User: The target is a group II truncated hemoglobin from Gammaproteobacteria, and the binder is a 79-residue minibinder.

Target: MKESTKLLYGDGDTTYRALGEEQGIRQLVDHFYDLMSSDPTYQTIWHWHVEDRETMRDKLAVFLSGWTGGPRLYKSKYGAIGIPRVHAHLKVGSAERDQWLQCMRGALVRNEYPAELVEYMIRQLSIPAERVRQTCEKIHGENS

Starting binder: NFEGLSEDEEIALRRMLRMVDELGDSYGDVWYSSGQIAGALEGFSKKSQRSLERKLMKNKSLSKSQKRKLKKQFDFILN

Co-folded model of the target and the binder:
């Protein structure tokens, strides 16, 4: 019998389970915002966050849970996902996109995930991160 | 059955359909599902993903609703 030993990240809830389910994802999000708030590298993107600490962390944890194949509770708790439109007034450029991803990479490493999982998560999160940058460029480019 | 698809393409399609059949095609639904859709396409180059999209839009076994939702997902991921 041939059997693949590689996890199929993105298949069903495989990524969600690999991240440690709800508890692992909440630890990841805690590391993410702890790093963002404490390292001067992330000062610009840190100041985008105006909600209270618990709400910010819960929103990201609930989003990532559904996004990785786990429970999809974001809409019932927080309504429609409108991330780019909510932050349309922010000037998100390539530097800020990369800082967000770098901060997330740091958090993934602090949560001690295998390198393959870290790489997978950054590859996949780069897609919506680039869409945010593109949306902000389109909005601000209209004024030039 | 999904005629005209390779085994790998059929596996990817089945994974994508689990997502799009559960969600609408609003902008928020596309964002929400993008991680799972991109994961289903992980083994495909961009050229192969565009080829698969073209095959799916012509596939007679997919409903019009499924095709509309898949089109929006491919647009999100590839553009």

Where do they meet?

Model: The site spans target loop residues L8 to G12, the helical and loop segments from F63 to P84, and a helical face from Y120 to Q134. The binder approaches with helix 2, flanked by helices 1 and 4. All structures and binding effects here are computed rather than measured.

User: Each mutant is compared with the parent, the best binder so far. What does R18H with Q36H do?

Model: Predicted binding is greatly reduced. Binder R18 forms a salt bridge with target D11, while binder Q36 hydrogen-bonds to the backbone of target G10 and G12. The mutant cannot be placed reliably, perhaps because both holds on this loop are disturbed.

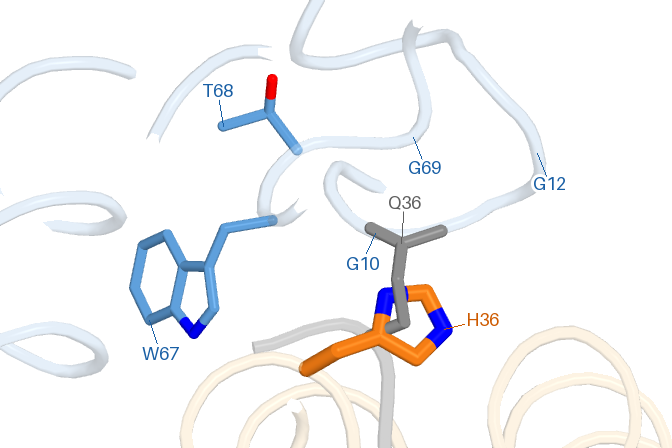
Q36H beside target G10, G12 and G69, with the old side chain gray, the new one orange and target residues blue. In every panel, a dashed line is a polar contact in that particular model; the text goes by what most predictions agree on, which may be fewer bonds.

User: What about G39N with E42Y?

Model: Computed binding drops sharply. Binder G39 lies close to the target, and binder E42 pairs with target R123 and hydrogen-bonds to Q124. Crowding or the lost charge could be responsible, but the mutant's position is uncertain.

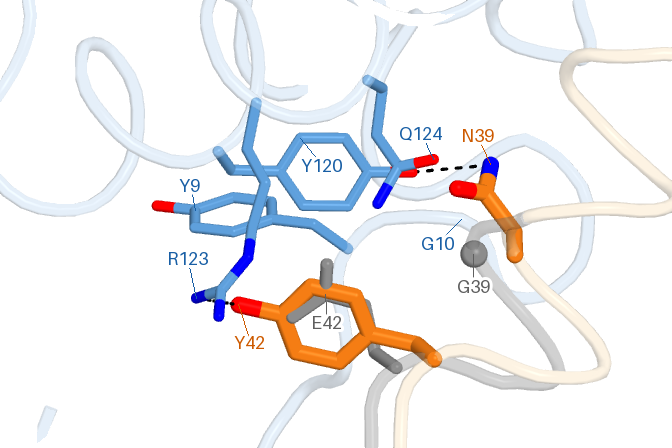
G39N and E42Y with target Y9, G10, Y120, R123 and Q124.

User: And S34F with F76I?

Model: This mutant is less likely to bind, by the model. In the parent, S34 hydrogen-bonds to target W67, and F76 rests against target I127 and R131. No dependable arrangement emerges, and neither mutation can be singled out.

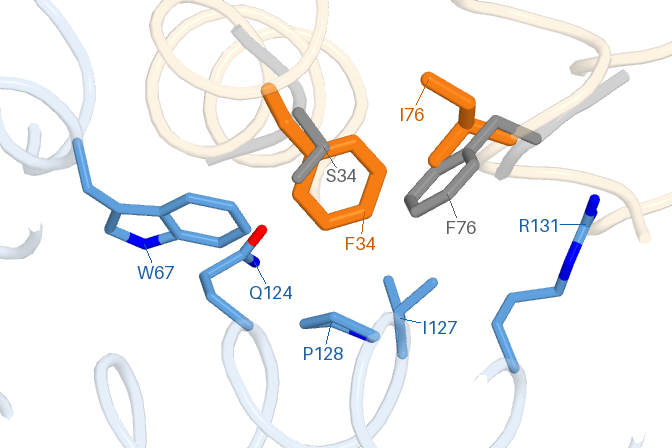
S34F and F76I with target W67, I127 and R131.

User: What does A38S do?

Model: Predicted binding is improved. The helix 2 alanine only grazes target Q124 and I127, whereas serine hydrogen-bonds to Q124. A small hydroxyl seems to suit this polar neighbor. Binder F76 also gains contact with target P128, and A38S is carried forward.

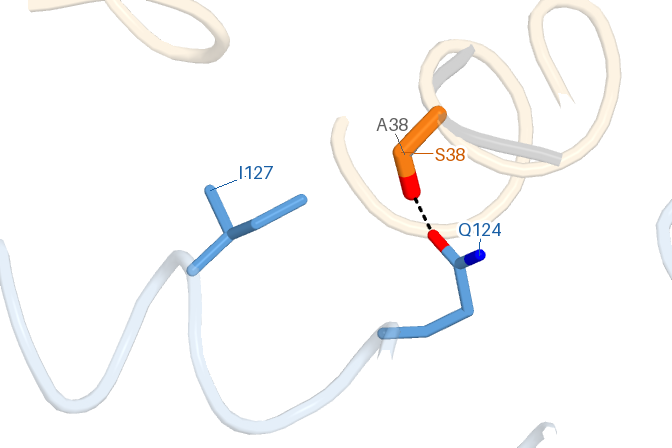
A38S beside target Q124 and I127.

User: How about M19V with G28D?

Model: The modelled interaction gets stronger. Binder position 19 only brushes target R72 either way. Unlike glycine, binder D28 nestles against target A80 and I81 and hydrogen-bonds to the backbone of I81 and G82. Carboxylates suit exposed backbone NH groups, a plausible explanation, although the mutations are not separated. Both join the parent.

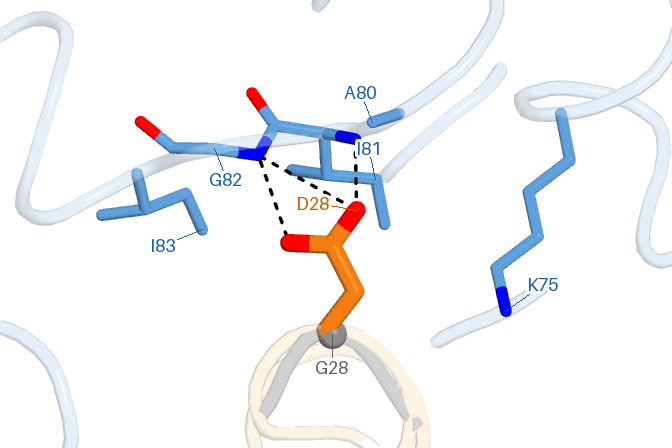
G28D beside target A80, I81 and G82.

User: And S26Y with F76S?

Model: The predicted effect is strongly negative. Binder Y26 gains contact with target K75, but binder S76 loses the ring's packing against target I127, P128 and R131, retaining only a backbone hydrogen bond. Binder D28 also loses part of its grip, so several losses may contribute.

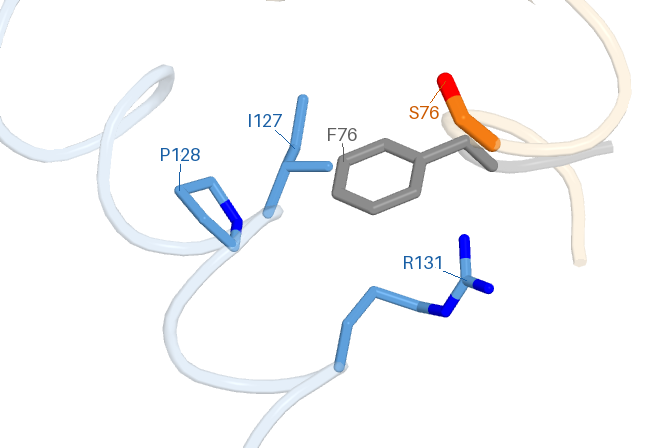
F76S beside target I127, P128 and R131.

User: What happens with G35S?

Model: Computed binding goes down steeply. This helix 2 glycine lightly touches target W67, Y120 and Q124. Serine presses against W67 and hydrogen-bonds to its backbone, but binder Y32 loses its bonds to target L73 and Y74. Even a small side chain may shift the helix here.

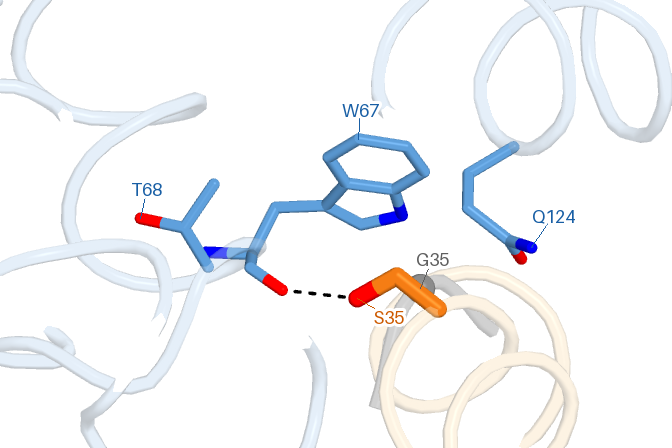
G35S beside target W67, T68 and Q124.

User: And E42R?

Model: Predicted binding is reduced. Arginine in this binder loop reaches target L8 and the Y9 backbone, abandoning glutamate's contacts with Y120, R123 and Q124. Its positive charge probably suits target R123 poorly.

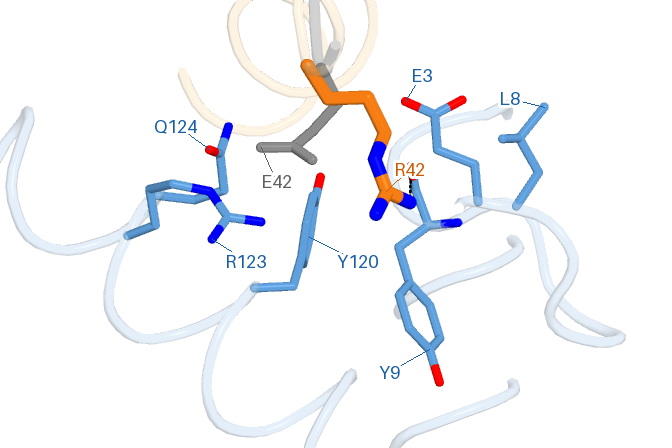
E42R with target L8, Y9, Y120, R123 and Q124.

User: What about R15A with F76D?

Model: By the model, binding is much less likely. The mutations remove a salt bridge to target D11 and the ring lying on target I127 and P128. Aspartate would suit that nonpolar patch poorly, though there is no trustworthy mutant structure to check.

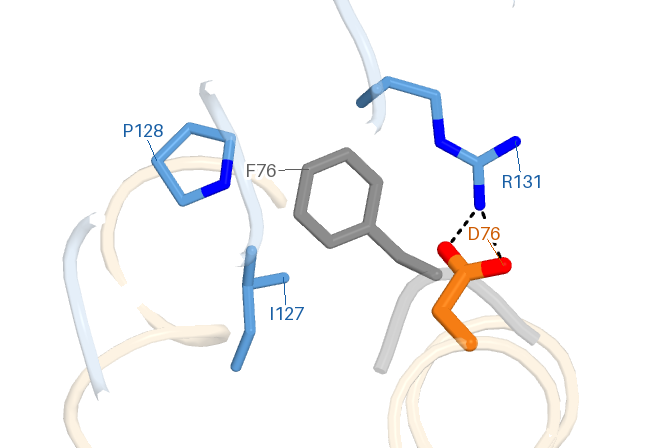
F76D beside target I127, P128 and R131.

User: How does F76Y fare?

Model: The modelled interaction gets weaker. Tyrosine keeps the contacts with target I127 and R131 but loses P128. The added hydroxyl may keep the ring from seating as closely.

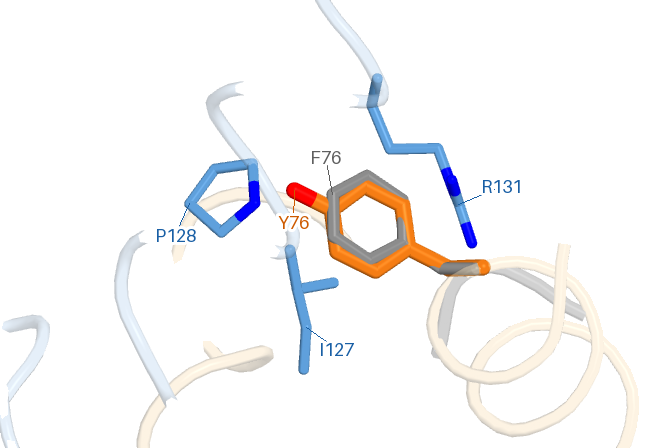
F76Y beside target I127, P128 and R131.

User: And Y27E with Y32E?

Model: Computed binding goes up, and both helix 2 mutations join the parent. Binder position 27 still touches target P84. Binder E32 keeps target R72 and I81 but loses tyrosine's contacts with F63, G66, L73 and Y74. The contacts do not explain the gain, though negative charge may suit a surface bearing target R72 and K75.

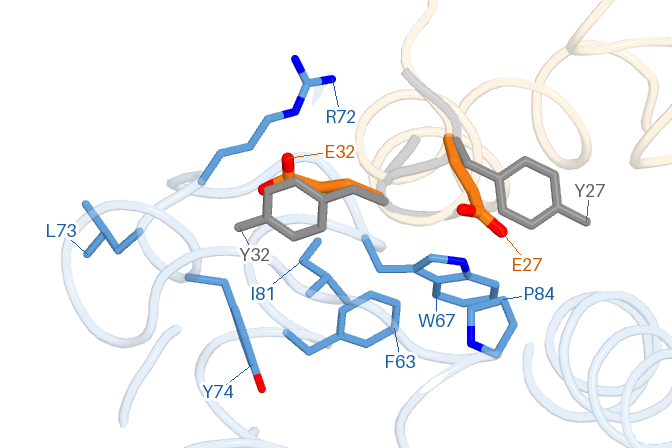
Y27E and Y32E with target F63, R72, Y74, I81 and P84.

User: What does A40L do?

Model: Predicted binding is essentially unchanged. Alanine skims target G10, while leucine lies against G10 and D11, perhaps too polar a surface to reward a larger hydrophobic group. The parent keeps alanine.

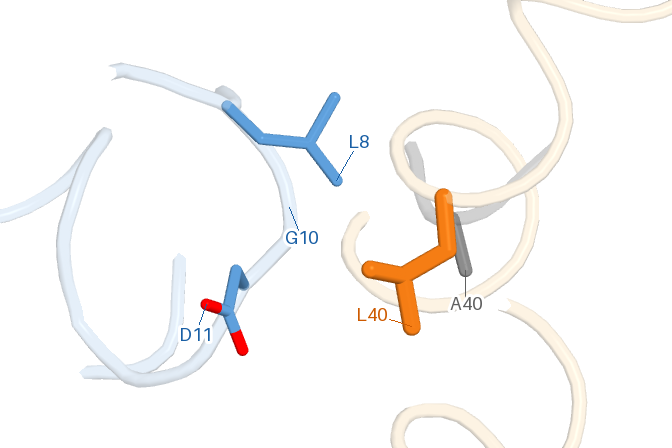
A40L beside target L8, G10 and D11.

User: How about E32Q with G39Q?

Model: The modelled interaction becomes much weaker. Binder Q32 adds contacts with target F63 and G66, and binder Q39 presses on target G10 and T68, where glycine makes only light contact with the site. Lost charge or crowding may outweigh these additions.

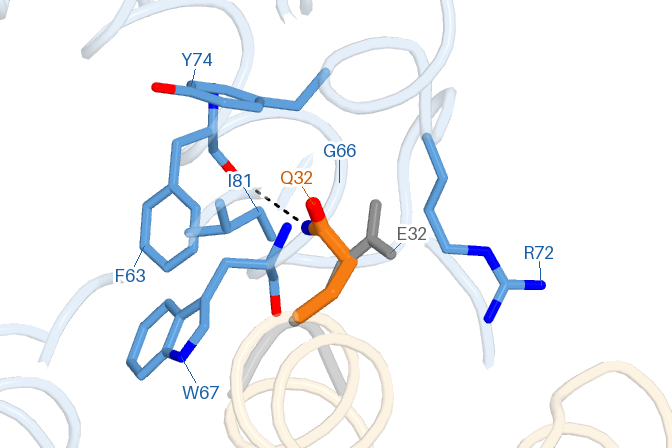
E32Q beside target F63, G66, R72 and I81.

User: And L78I?

Model: The predicted effect is about neutral, so the parent stays. Either helix 4 side chain only grazes target R131, and new contacts from binder I77 and N79 bring no clear benefit.

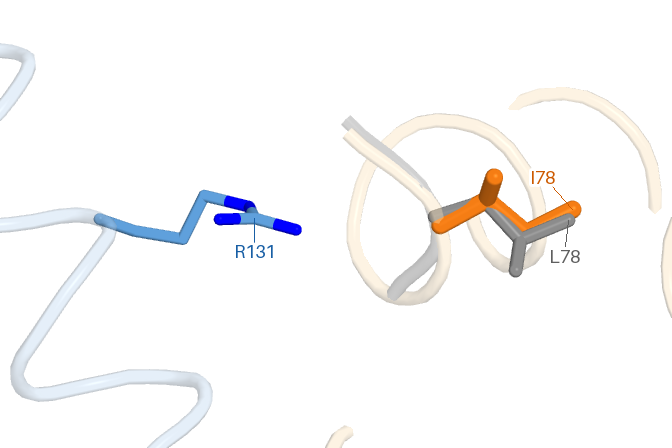
L78I beside target R131.

User: What about S26T with F76S?

Model: Computed binding falls a long way. Binder position 26 hardly touches target K75 either way, while binder S76 gives up both the ring's packing and the backbone bond to target R131. Both mutants containing F76S fare badly, which points to the missing ring without isolating it.

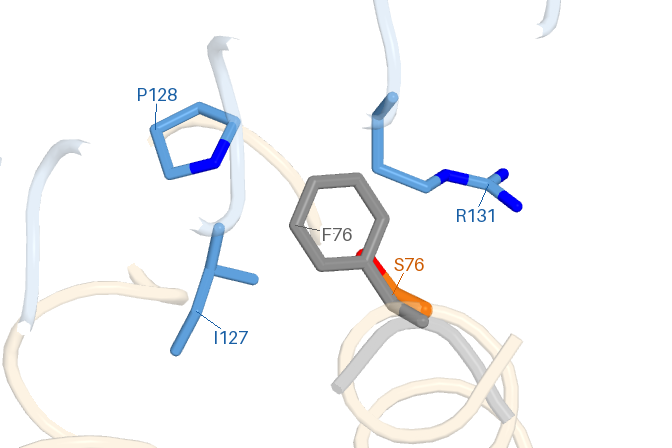
F76S with target I127, P128 and R131.

User: And V19M with E27K?

Model: The predicted effect is negative. Binder positions 19 and 27 lose their respective contacts with target R72 and P84, and binder L23 and E32 also leave R72. Lysine may be unwelcome near this basic surface, but methionine could contribute.

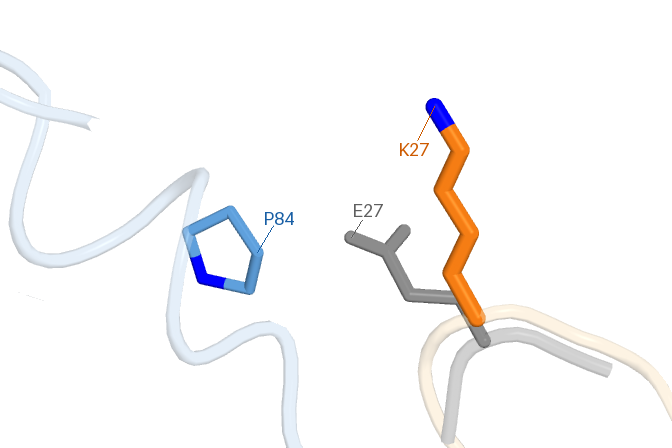
E27K beside target P84.

User: What does S34G with E42G do?

Model: Predicted binding is sharply reduced. Binder position 34 loses its hydrogen bond to target W67, and position 42 lets go of target Y120, R123 and Q124. Both losses probably matter, and glycine may also loosen helix 2.

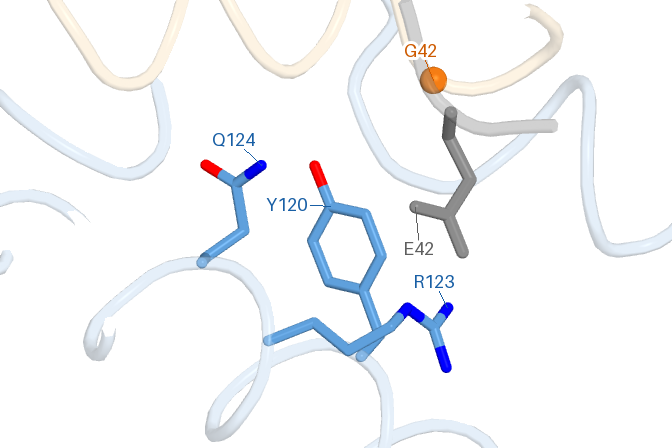
E42G beside target Y120, R123 and Q124.

User: Which design is best overall?

Model: It carries M19V, Y27E, G28D, Y32E and A38S. Its predicted binding is greatly improved over the start, and its interface is modelled with confidence.

Final binder: NFEGLSEDEEIALRRMLRVVDELGDSEDDVWESSGQISGALEGFSKKSQRSLERKLMKNKSLSKSQKRKLKKQFDFILN

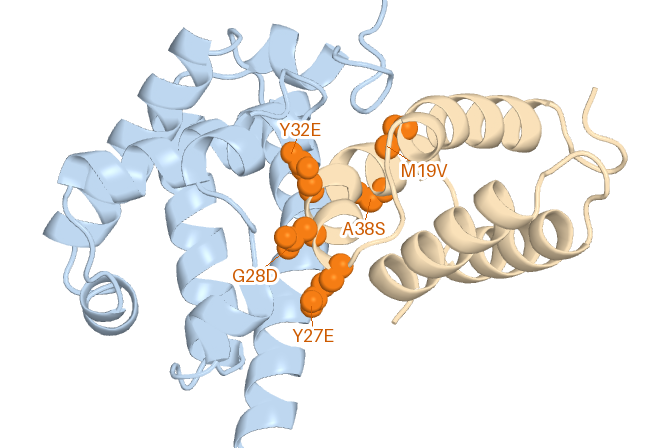
The whole final complex, with the target pale blue, the binder pale orange and side chains that differ from the start as orange spheres.

User: What does this target want from a binder?

Model: The predictions favor aromatic packing surrounded by matched polar contacts. Binder F76 covers target I127, P128 and R131, where even tyrosine does less well. Binder W31, never varied, sits against target I83, P84, P128, R131 and V132.

Acidic side chains appear to suit several positions: binder E42 pairs with target R123, binder D28 meets the backbone of target I81 and G82, and binder E27 and E32 help as a pair. Salt bridges also join binder E22 and D29 to target R72 and K75, and binder R15 and R18 to target D11. Small hydroxyl groups at binder S34 and S38 reach target W67 and Q124, while binder Q36 hydrogen-bonds to target R72.

The predictions argue against replacing binder F76, reversing the charge of E42 or enlarging G35. Paired mutations also suggest keeping binder G39 small and avoiding lysine at position 27. Extra contacts alone do not reliably improve predicted binding.